# Side-chain changes in a minibinder against archease

The target was the protein archease: MAREEETRYRYIEHPSDVGFEAYGTTLEELFANAAFAMYSFMTDVVEIETTETKEITVNAEDLYSLMFDWLDELLFLFESESLVIKEFDITVDESQFSISGKCRGGRFDPAKHESGIIVKAVTYNMMEIKKNEVWHARVVLDV

The starting design was a minibinder of 70 residues: MTEEDERYIEEAKMLIYSVRQARRLAQRHPEAKEEAEEILEGARKGREALEPVAKEPELQELLQRLRNRL

This is the structural model for those sequences.
């Protein structure tokens, strides 16, 4: 037999997480690309047919919390409504730290679409948002 | 789908929302981790209560997603 599982040792929990770096020439592009990156861990976004429109508004207190709340809202819509956003007609107000817009996407159906990694939470761990020549964001997801 | 099934589906969505809030709380305020865990435990019990009545595919999927987040 290959391995006696339980009597000679035991495993300890070791979290493993995933993350991405997203880019944009504008904040609108950066936030849209961050959303696409998160969804791409979760499903094959190309397979999702665009059939729905969703108005999204997010307000936060700084740019980091705006990224957190944006991705968290999209994660919530995925979990509660099976919604995957594919088209982002959004405005990011840097002075008020808000996002608003009409977004379009489709319904994820686990019988039809690929299921990827399960995302438990967006995190602030190692989060970085800065602009050199373009906007750059690093986000780590708890999986 | 019955009105009762619609209520169960709404309950599952509210449980998903409460898990979201608990995870947000823990991430934004690490000092409130015990409070967040109490909310997560309540959501686990809510999921267990809905499983026996989950006949509709939509509700079954929501409960699976809820389990995945817990």

Binding was never measured, and every structure and outcome described here came from a structure prediction model.

## Ile16 to Lys and Arg28 to Val

The first mutant changed binder Ile16 to Lys and Arg28 to Val, and it was predicted to bind worse. In the binder's first helix, Ile16 had rested against target Phe76 and Glu79, while Arg28 had formed a salt bridge with target Asp69 and a hydrogen bond to Tyr124. The model could not place the mutant reliably, and either mutation could have been responsible. The starting design remained the parent sequence.

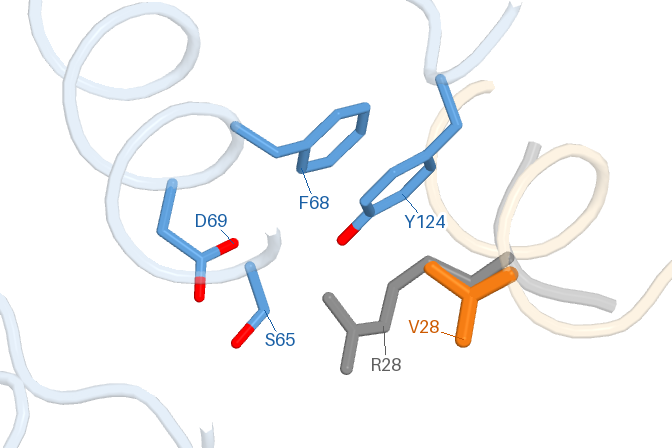
Arg28 to Val, overlaid on the parent's pose, with the old side chain gray, the new one orange, and target residues including Asp69 and Tyr124 blue. In every panel, a dashed line is a polar contact in that particular model; the discussion ignores those that don't recur across predictions.

## Arg24 to Lys and Glu61 to Trp

Changing binder Arg24 to Lys and Glu61 to Trp left predicted binding about the same. Lys24 kept the contact with target Phe68 and the salt bridge to Asp69, but lost Asp72. On the third helix, Trp61 still touched target Pro110, and added Phe108 and a hydrogen bond to Ser82. Gains and losses may have cancelled, and the mutant was set aside.

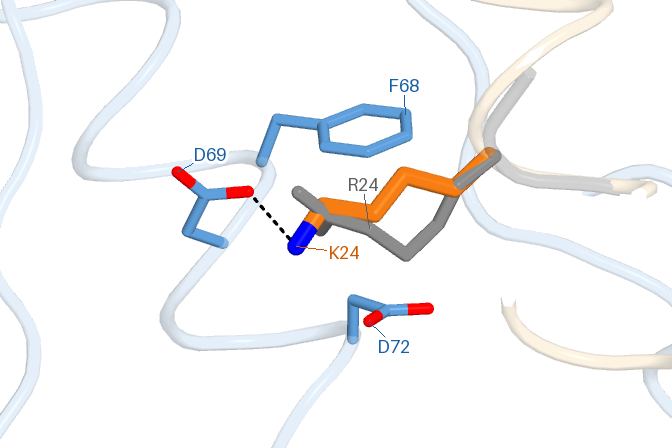
Arg24 to Lys beside target Phe68, Asp69 and Asp72.

## Arg28 to His and Arg65 to Tyr

With Arg28 changed to His and Arg65 to Tyr, the design was a poorer predicted binder. Arg28 had reached target Asp69 and Tyr124, and Arg65 had hydrogen-bonded to target Ser82 and the Phe78 backbone. Rings may have been poor substitutes for these flexible, charged side chains, but no dependable complex emerged to support that idea.

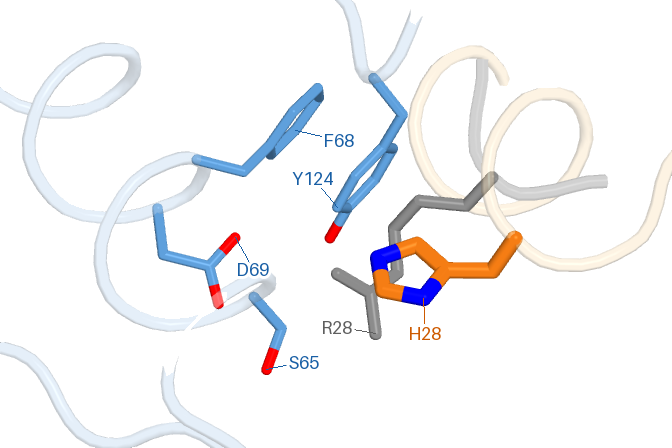
Arg28 to His near target Phe68, Asp69 and Tyr124.

## Arg24 to Lys and Arg69 to Leu

Binder Arg24 to Lys returned, now with Arg69 to Leu, and the pair was computed to be favorable. This time Lys24 preserved the salt bridges to target Asp69 and Asp72. Leu69 stayed against target Glu79 but gave up Leu75 and Lys120, including a hydrogen bond to the Lys120 backbone. Binder Arg20 took over that bond and let go of target Glu73, so removing Arg69 may have let it settle better. Both mutations entered the parent sequence.

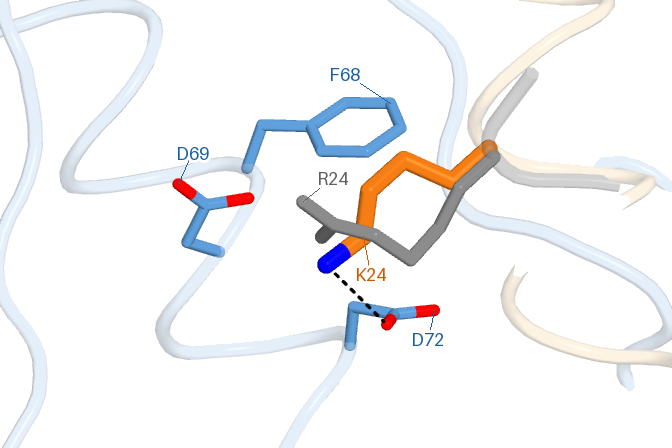
Arg24 to Lys with target Phe68, Asp69 and Asp72.

## Arg20 to Lys

So what about binder Arg20 itself? Mutated to Lys, it gave a far poorer predicted binder. The arginine had paired with target Asp72, lain against Leu75 and Phe76, and hydrogen-bonded to the Lys120 backbone, whereas the mutant had no reliable placement. Since lysine kept the charge, the site probably needed the reach and hydrogen bonding of arginine's flat guanidinium group.

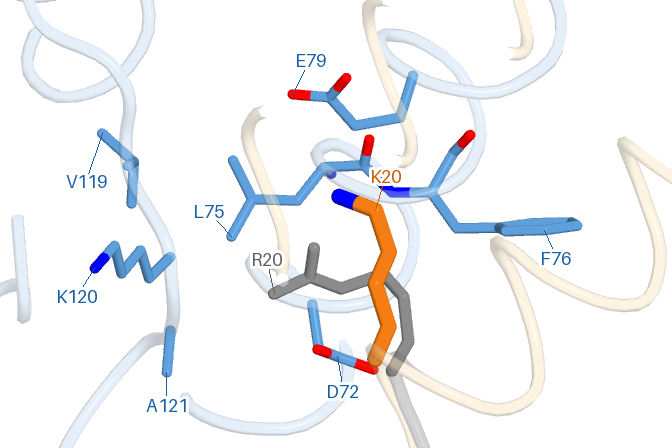
Arg20 to Lys, overlaid on the parent's pose, among target Asp72, Leu75, Phe76 and Lys120.

## Arg20 to Val and Leu62 to Tyr

The next mutant combined binder Arg20 to Val with Leu62 to Tyr and was predicted to bind much more weakly. Its position on the target was uncertain. A short, nonpolar valine could supply none of Arg20's polar bonds, which seemed explanation enough, although replacing Leu62 beside target Ser80 may have contributed.

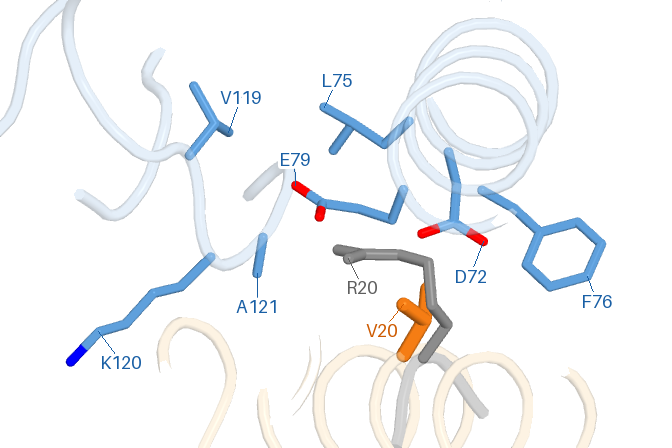
Arg20 to Val, overlaid on the parent's pose, near target Asp72, Phe76 and Lys120.

## Arg23 to Tyr

A single mutation, Arg23 to Tyr, made the design a far better predicted binder. Both side chains lay against target Lys120 and Ala121, so the contacts alone did not explain the gain. Perhaps the neutral ring offered a broad surface to the lysine's hydrocarbon stem while removing a repulsion between positive charges. Tyr23 was carried forward.

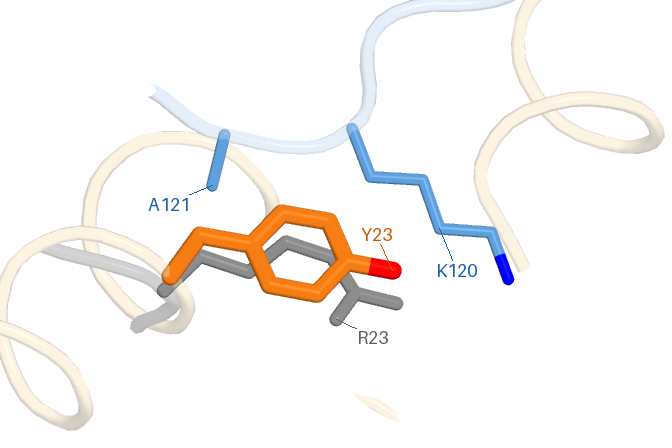
Arg23 to Tyr beside target Lys120 and Ala121.

## Ile16 to Glu

On this new parent sequence, binder Ile16 to Glu was computed to be strongly unfavorable. Isoleucine had touched target Phe76 and Glu79, and with glutamate the model found no convincing complex. An acid was presumably ill suited to sitting between an aromatic ring and another acid.

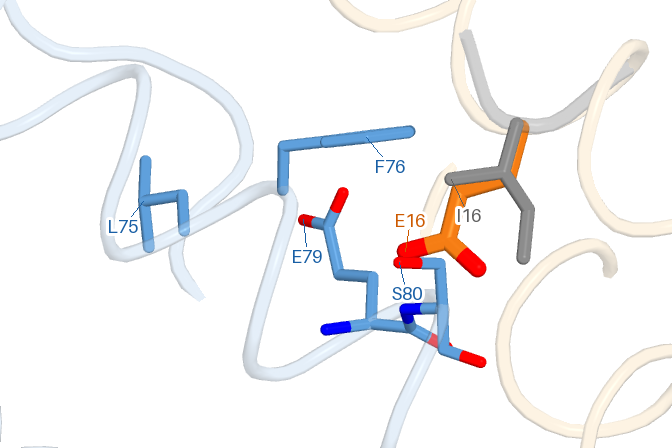
Ile16 to Glu, overlaid on the parent's pose, near target Phe76 and Glu79.

## Ile16 to Ala and Asn68 to Glu

A mutant with binder Ile16 changed to Ala and Asn68 to Glu was predicted to bind far worse. Ala16 only grazed target Phe76 and no longer reached Glu79, while Glu68 kept the contact with target Ile118. That suggested a need for hydrophobic bulk at position 16, though the added charge at 68 could also have mattered.

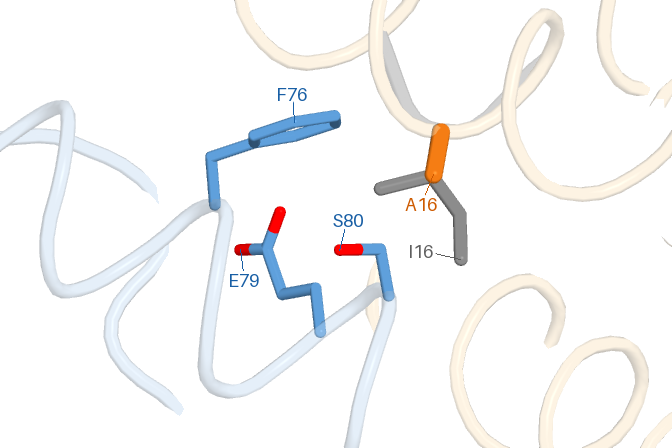
Ile16 to Ala with target Phe76, Glu79 and Ser80.

## Tyr17 to Phe and Glu61 to Ser

Binder Tyr17 to Phe, together with Glu61 to Ser, made essentially no difference to predicted binding. Phe17 met target Phe76 as tyrosine had, while Ser61 lost the contact with target Pro110 and found no lasting replacement. The hydroxyl and that contact both appeared dispensable. The parent sequence stayed as it was.

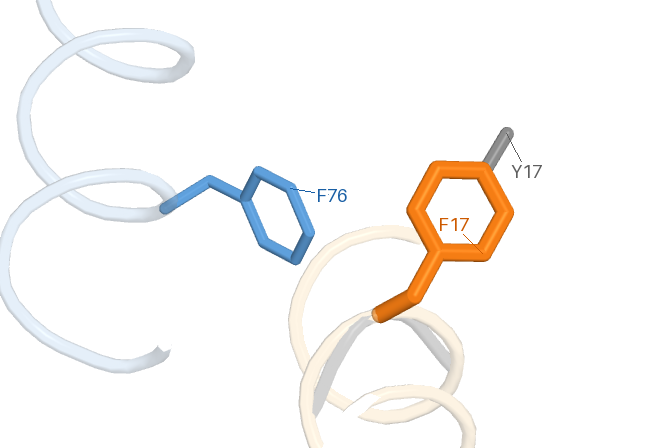
Tyr17 to Phe next to target Phe76.

## Arg65 to Asn

Shortening binder Arg65 to Asn gave a mutant predicted to bind more tightly. Arginine had hydrogen-bonded to target Ser82 and the backbones of Phe78 and Glu79, and asparagine kept only the Glu79 bond. The contacts did not account for the gain, though a shorter side chain may have cost less to hold still. Asn65 joined the parent sequence.

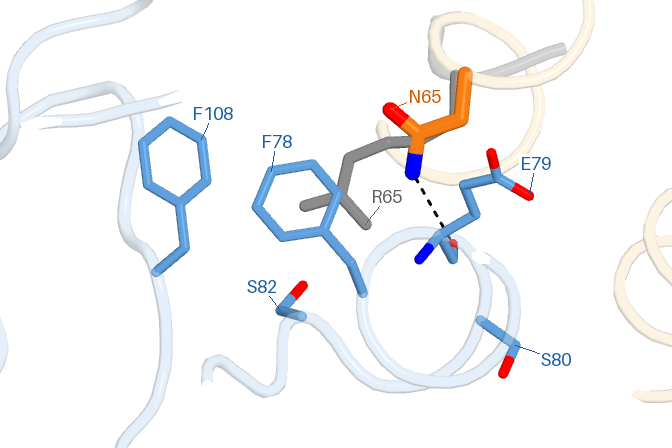
Arg65 to Asn near target Phe78, Glu79 and Ser82.

## Arg20 to Leu and Asn65 to Glu

Changing binder Arg20 to Leu and Asn65 to Glu made the design much less likely to bind, by the model. Arg20 had by now formed salt bridges with target Asp72 and Glu79, which leucine could not do. Glu65 also put an acid where asparagine had bonded to the target's Glu79 backbone. Both could have hurt, but the mutant's contacts could not be assigned.

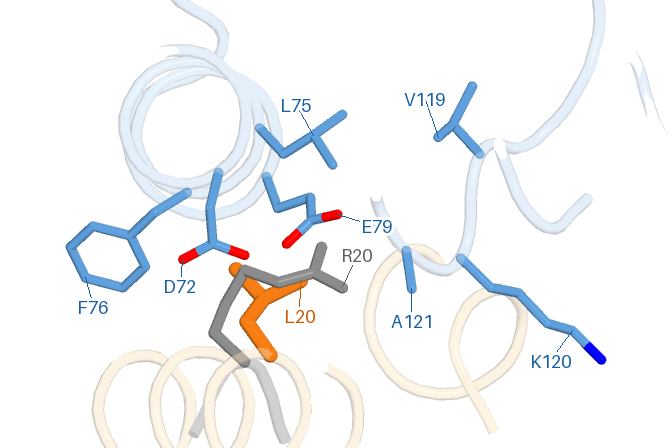
Arg20 to Leu, overlaid on the parent's pose, among target Asp72, Phe76, Glu79 and Lys120.

## Lys13 to Gly

Binder Lys13 to Gly was computed to be unfavorable. The contact with target Ser80 disappeared, and binder Arg20 shifted its packing from target Glu79 to Asp72. Glycine also tends to loosen helices, so the cost may have come from the lost contact, a less stable first helix, or both.

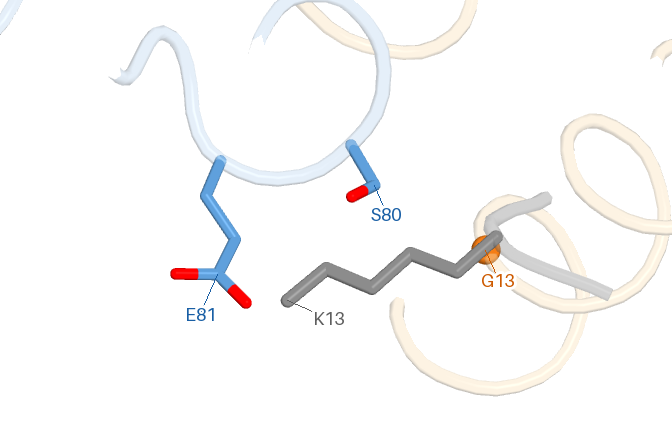
Lys13 to Gly beside target Ser80 and Glu81.

## Arg20 to Lys and Lys24 to Ser

Pairing Arg20 to Lys with Lys24 to Ser produced a much poorer predicted binder, with no trustworthy arrangement on the target. Binder Lys24 had touched target Phe68 and Asp72 and paired with Asp69, a role that short, neutral serine was unlikely to fill. But Arg20 to Lys had been very costly alone, so serine's share remained unknown.

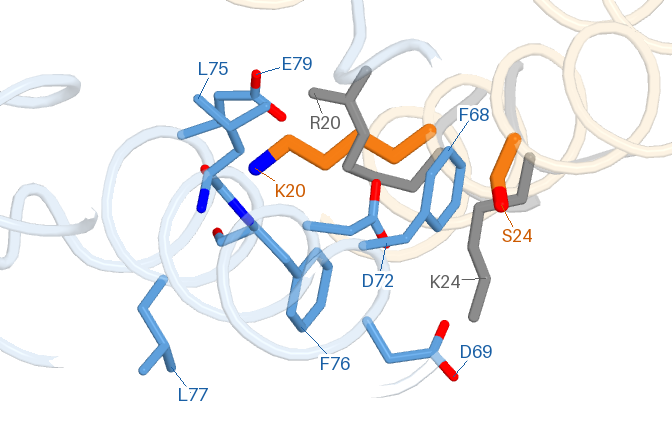
Arg20 to Lys and Lys24 to Ser, overlaid on the parent's pose, with target Phe68, Asp69, Asp72 and Phe76.

## Leu69 to Lys

With binder Leu69 mutated to Lys, the design was predicted to bind far more weakly. Lys69 actually added a salt bridge to target Glu79 and a hydrogen bond to the Lys120 backbone. Meanwhile, binder Arg20 lost target Glu79 and Leu75 and paired with Glu73, as it had when position 69 was arginine. A positive charge here seemed to compete with Arg20, at a cost greater than its own bonds repaid.

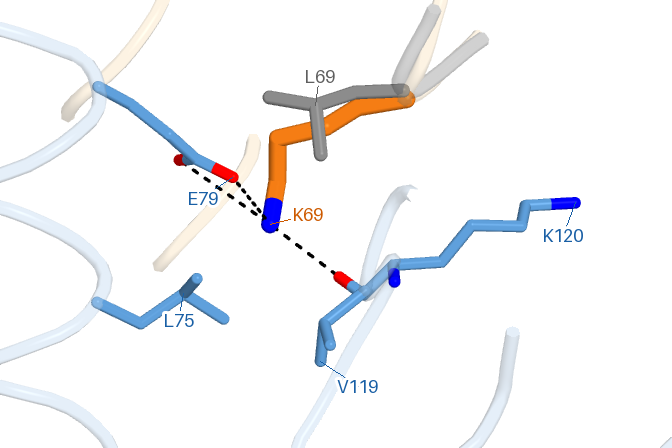
Leu69 to Lys near target Leu75, Glu79 and Lys120.

## Glu61 to Val and Leu62 to Arg

Together, Glu61 to Val and Leu62 to Arg gave a better predicted binder. Binder Glu61 had paired with target Arg107 but sat near the like-charged Asp109, whereas valine merely brushed target Ser82. Leu62 had touched only target Ser80. Arginine kept that contact, reached Glu81, and hydrogen-bonded to Ser82 and the backbones of Glu79 and Ser80. The new bonds, relief of repulsion, or both may have helped, and both mutations were kept.

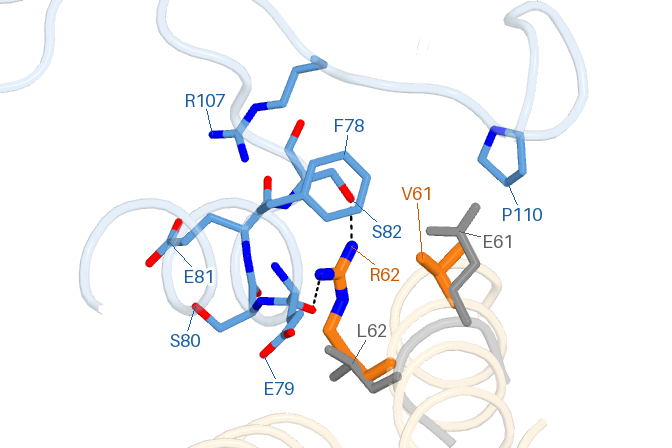
Glu61 to Val and Leu62 to Arg with target Glu79, Ser80, Glu81, Ser82 and Arg107.

## Arg28 to Lys

The binder Arg28 to Lys mutant was predicted to bind about as well as the parent sequence. Lysine retained the contacts with target Phe68 and Tyr124 and the salt bridge to Asp69, but not the hydrogen bond to Tyr124. A long, positive side chain apparently sufficed. The parent sequence kept its arginine.

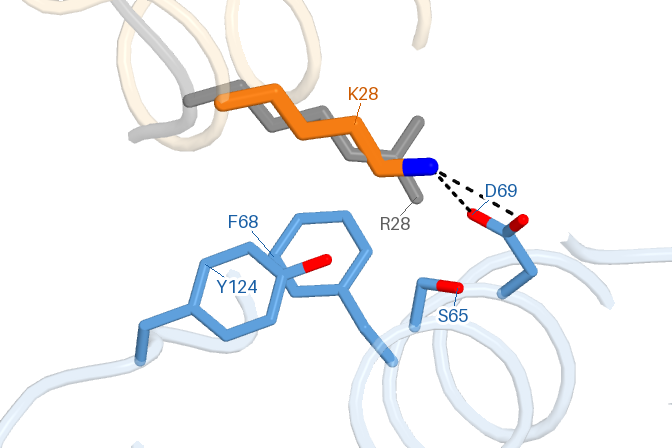
Arg28 to Lys beside target Phe68, Asp69 and Tyr124.

## The combined mutations and what the predictions favored

The best design of the series carried Arg23 to Tyr, Arg24 to Lys, Glu61 to Val, Leu62 to Arg, Arg65 to Asn and Arg69 to Leu. It was a far better predicted binder than the starting design, and its interface was modelled with confidence.

Its sequence was: MTEEDERYIEEAKMLIYSVRQAYKLAQRHPEAKEEAEEILEGARKGREALEPVAKEPELQVRLQNLRNLL

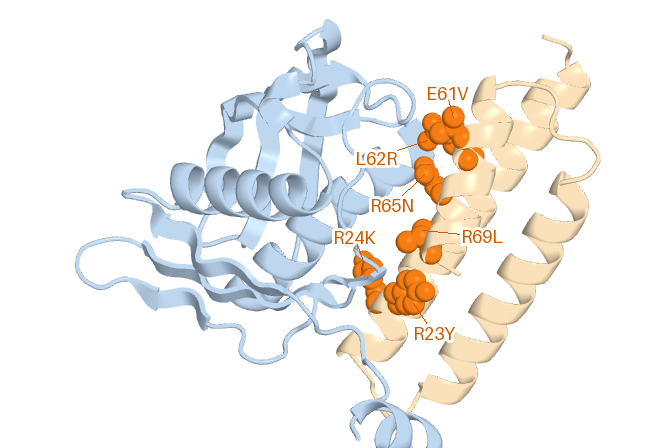
The whole final complex, with the target pale blue, the binder pale orange, and side chains that differ from the start as orange spheres.

Above all, the predictions favored arginine at binder position 20, where it linked target Asp72, Glu79 and the Lys120 backbone. Around it on the first helix, they favored a bulky hydrophobic residue at 16 against target Phe76, tyrosine at 23 against target Lys120 and Ala121, and lysine over glycine at 13. Either tyrosine or phenylalanine served at 17, and either lysine or arginine at 24 and 28, facing target Phe68 and Asp69.

On the third helix, they favored asparagine at 65, arginine at 62 together with valine at 61, and leucine at 69, all near the target stretch from Glu79 to Ser82. They disfavored replacing Arg20, even with lysine, and every mutant with a charged or small residue at 16 or without a long, positive one at 28. They also disfavored a positive charge at 69, where extra bonds appeared to come at Arg20's expense.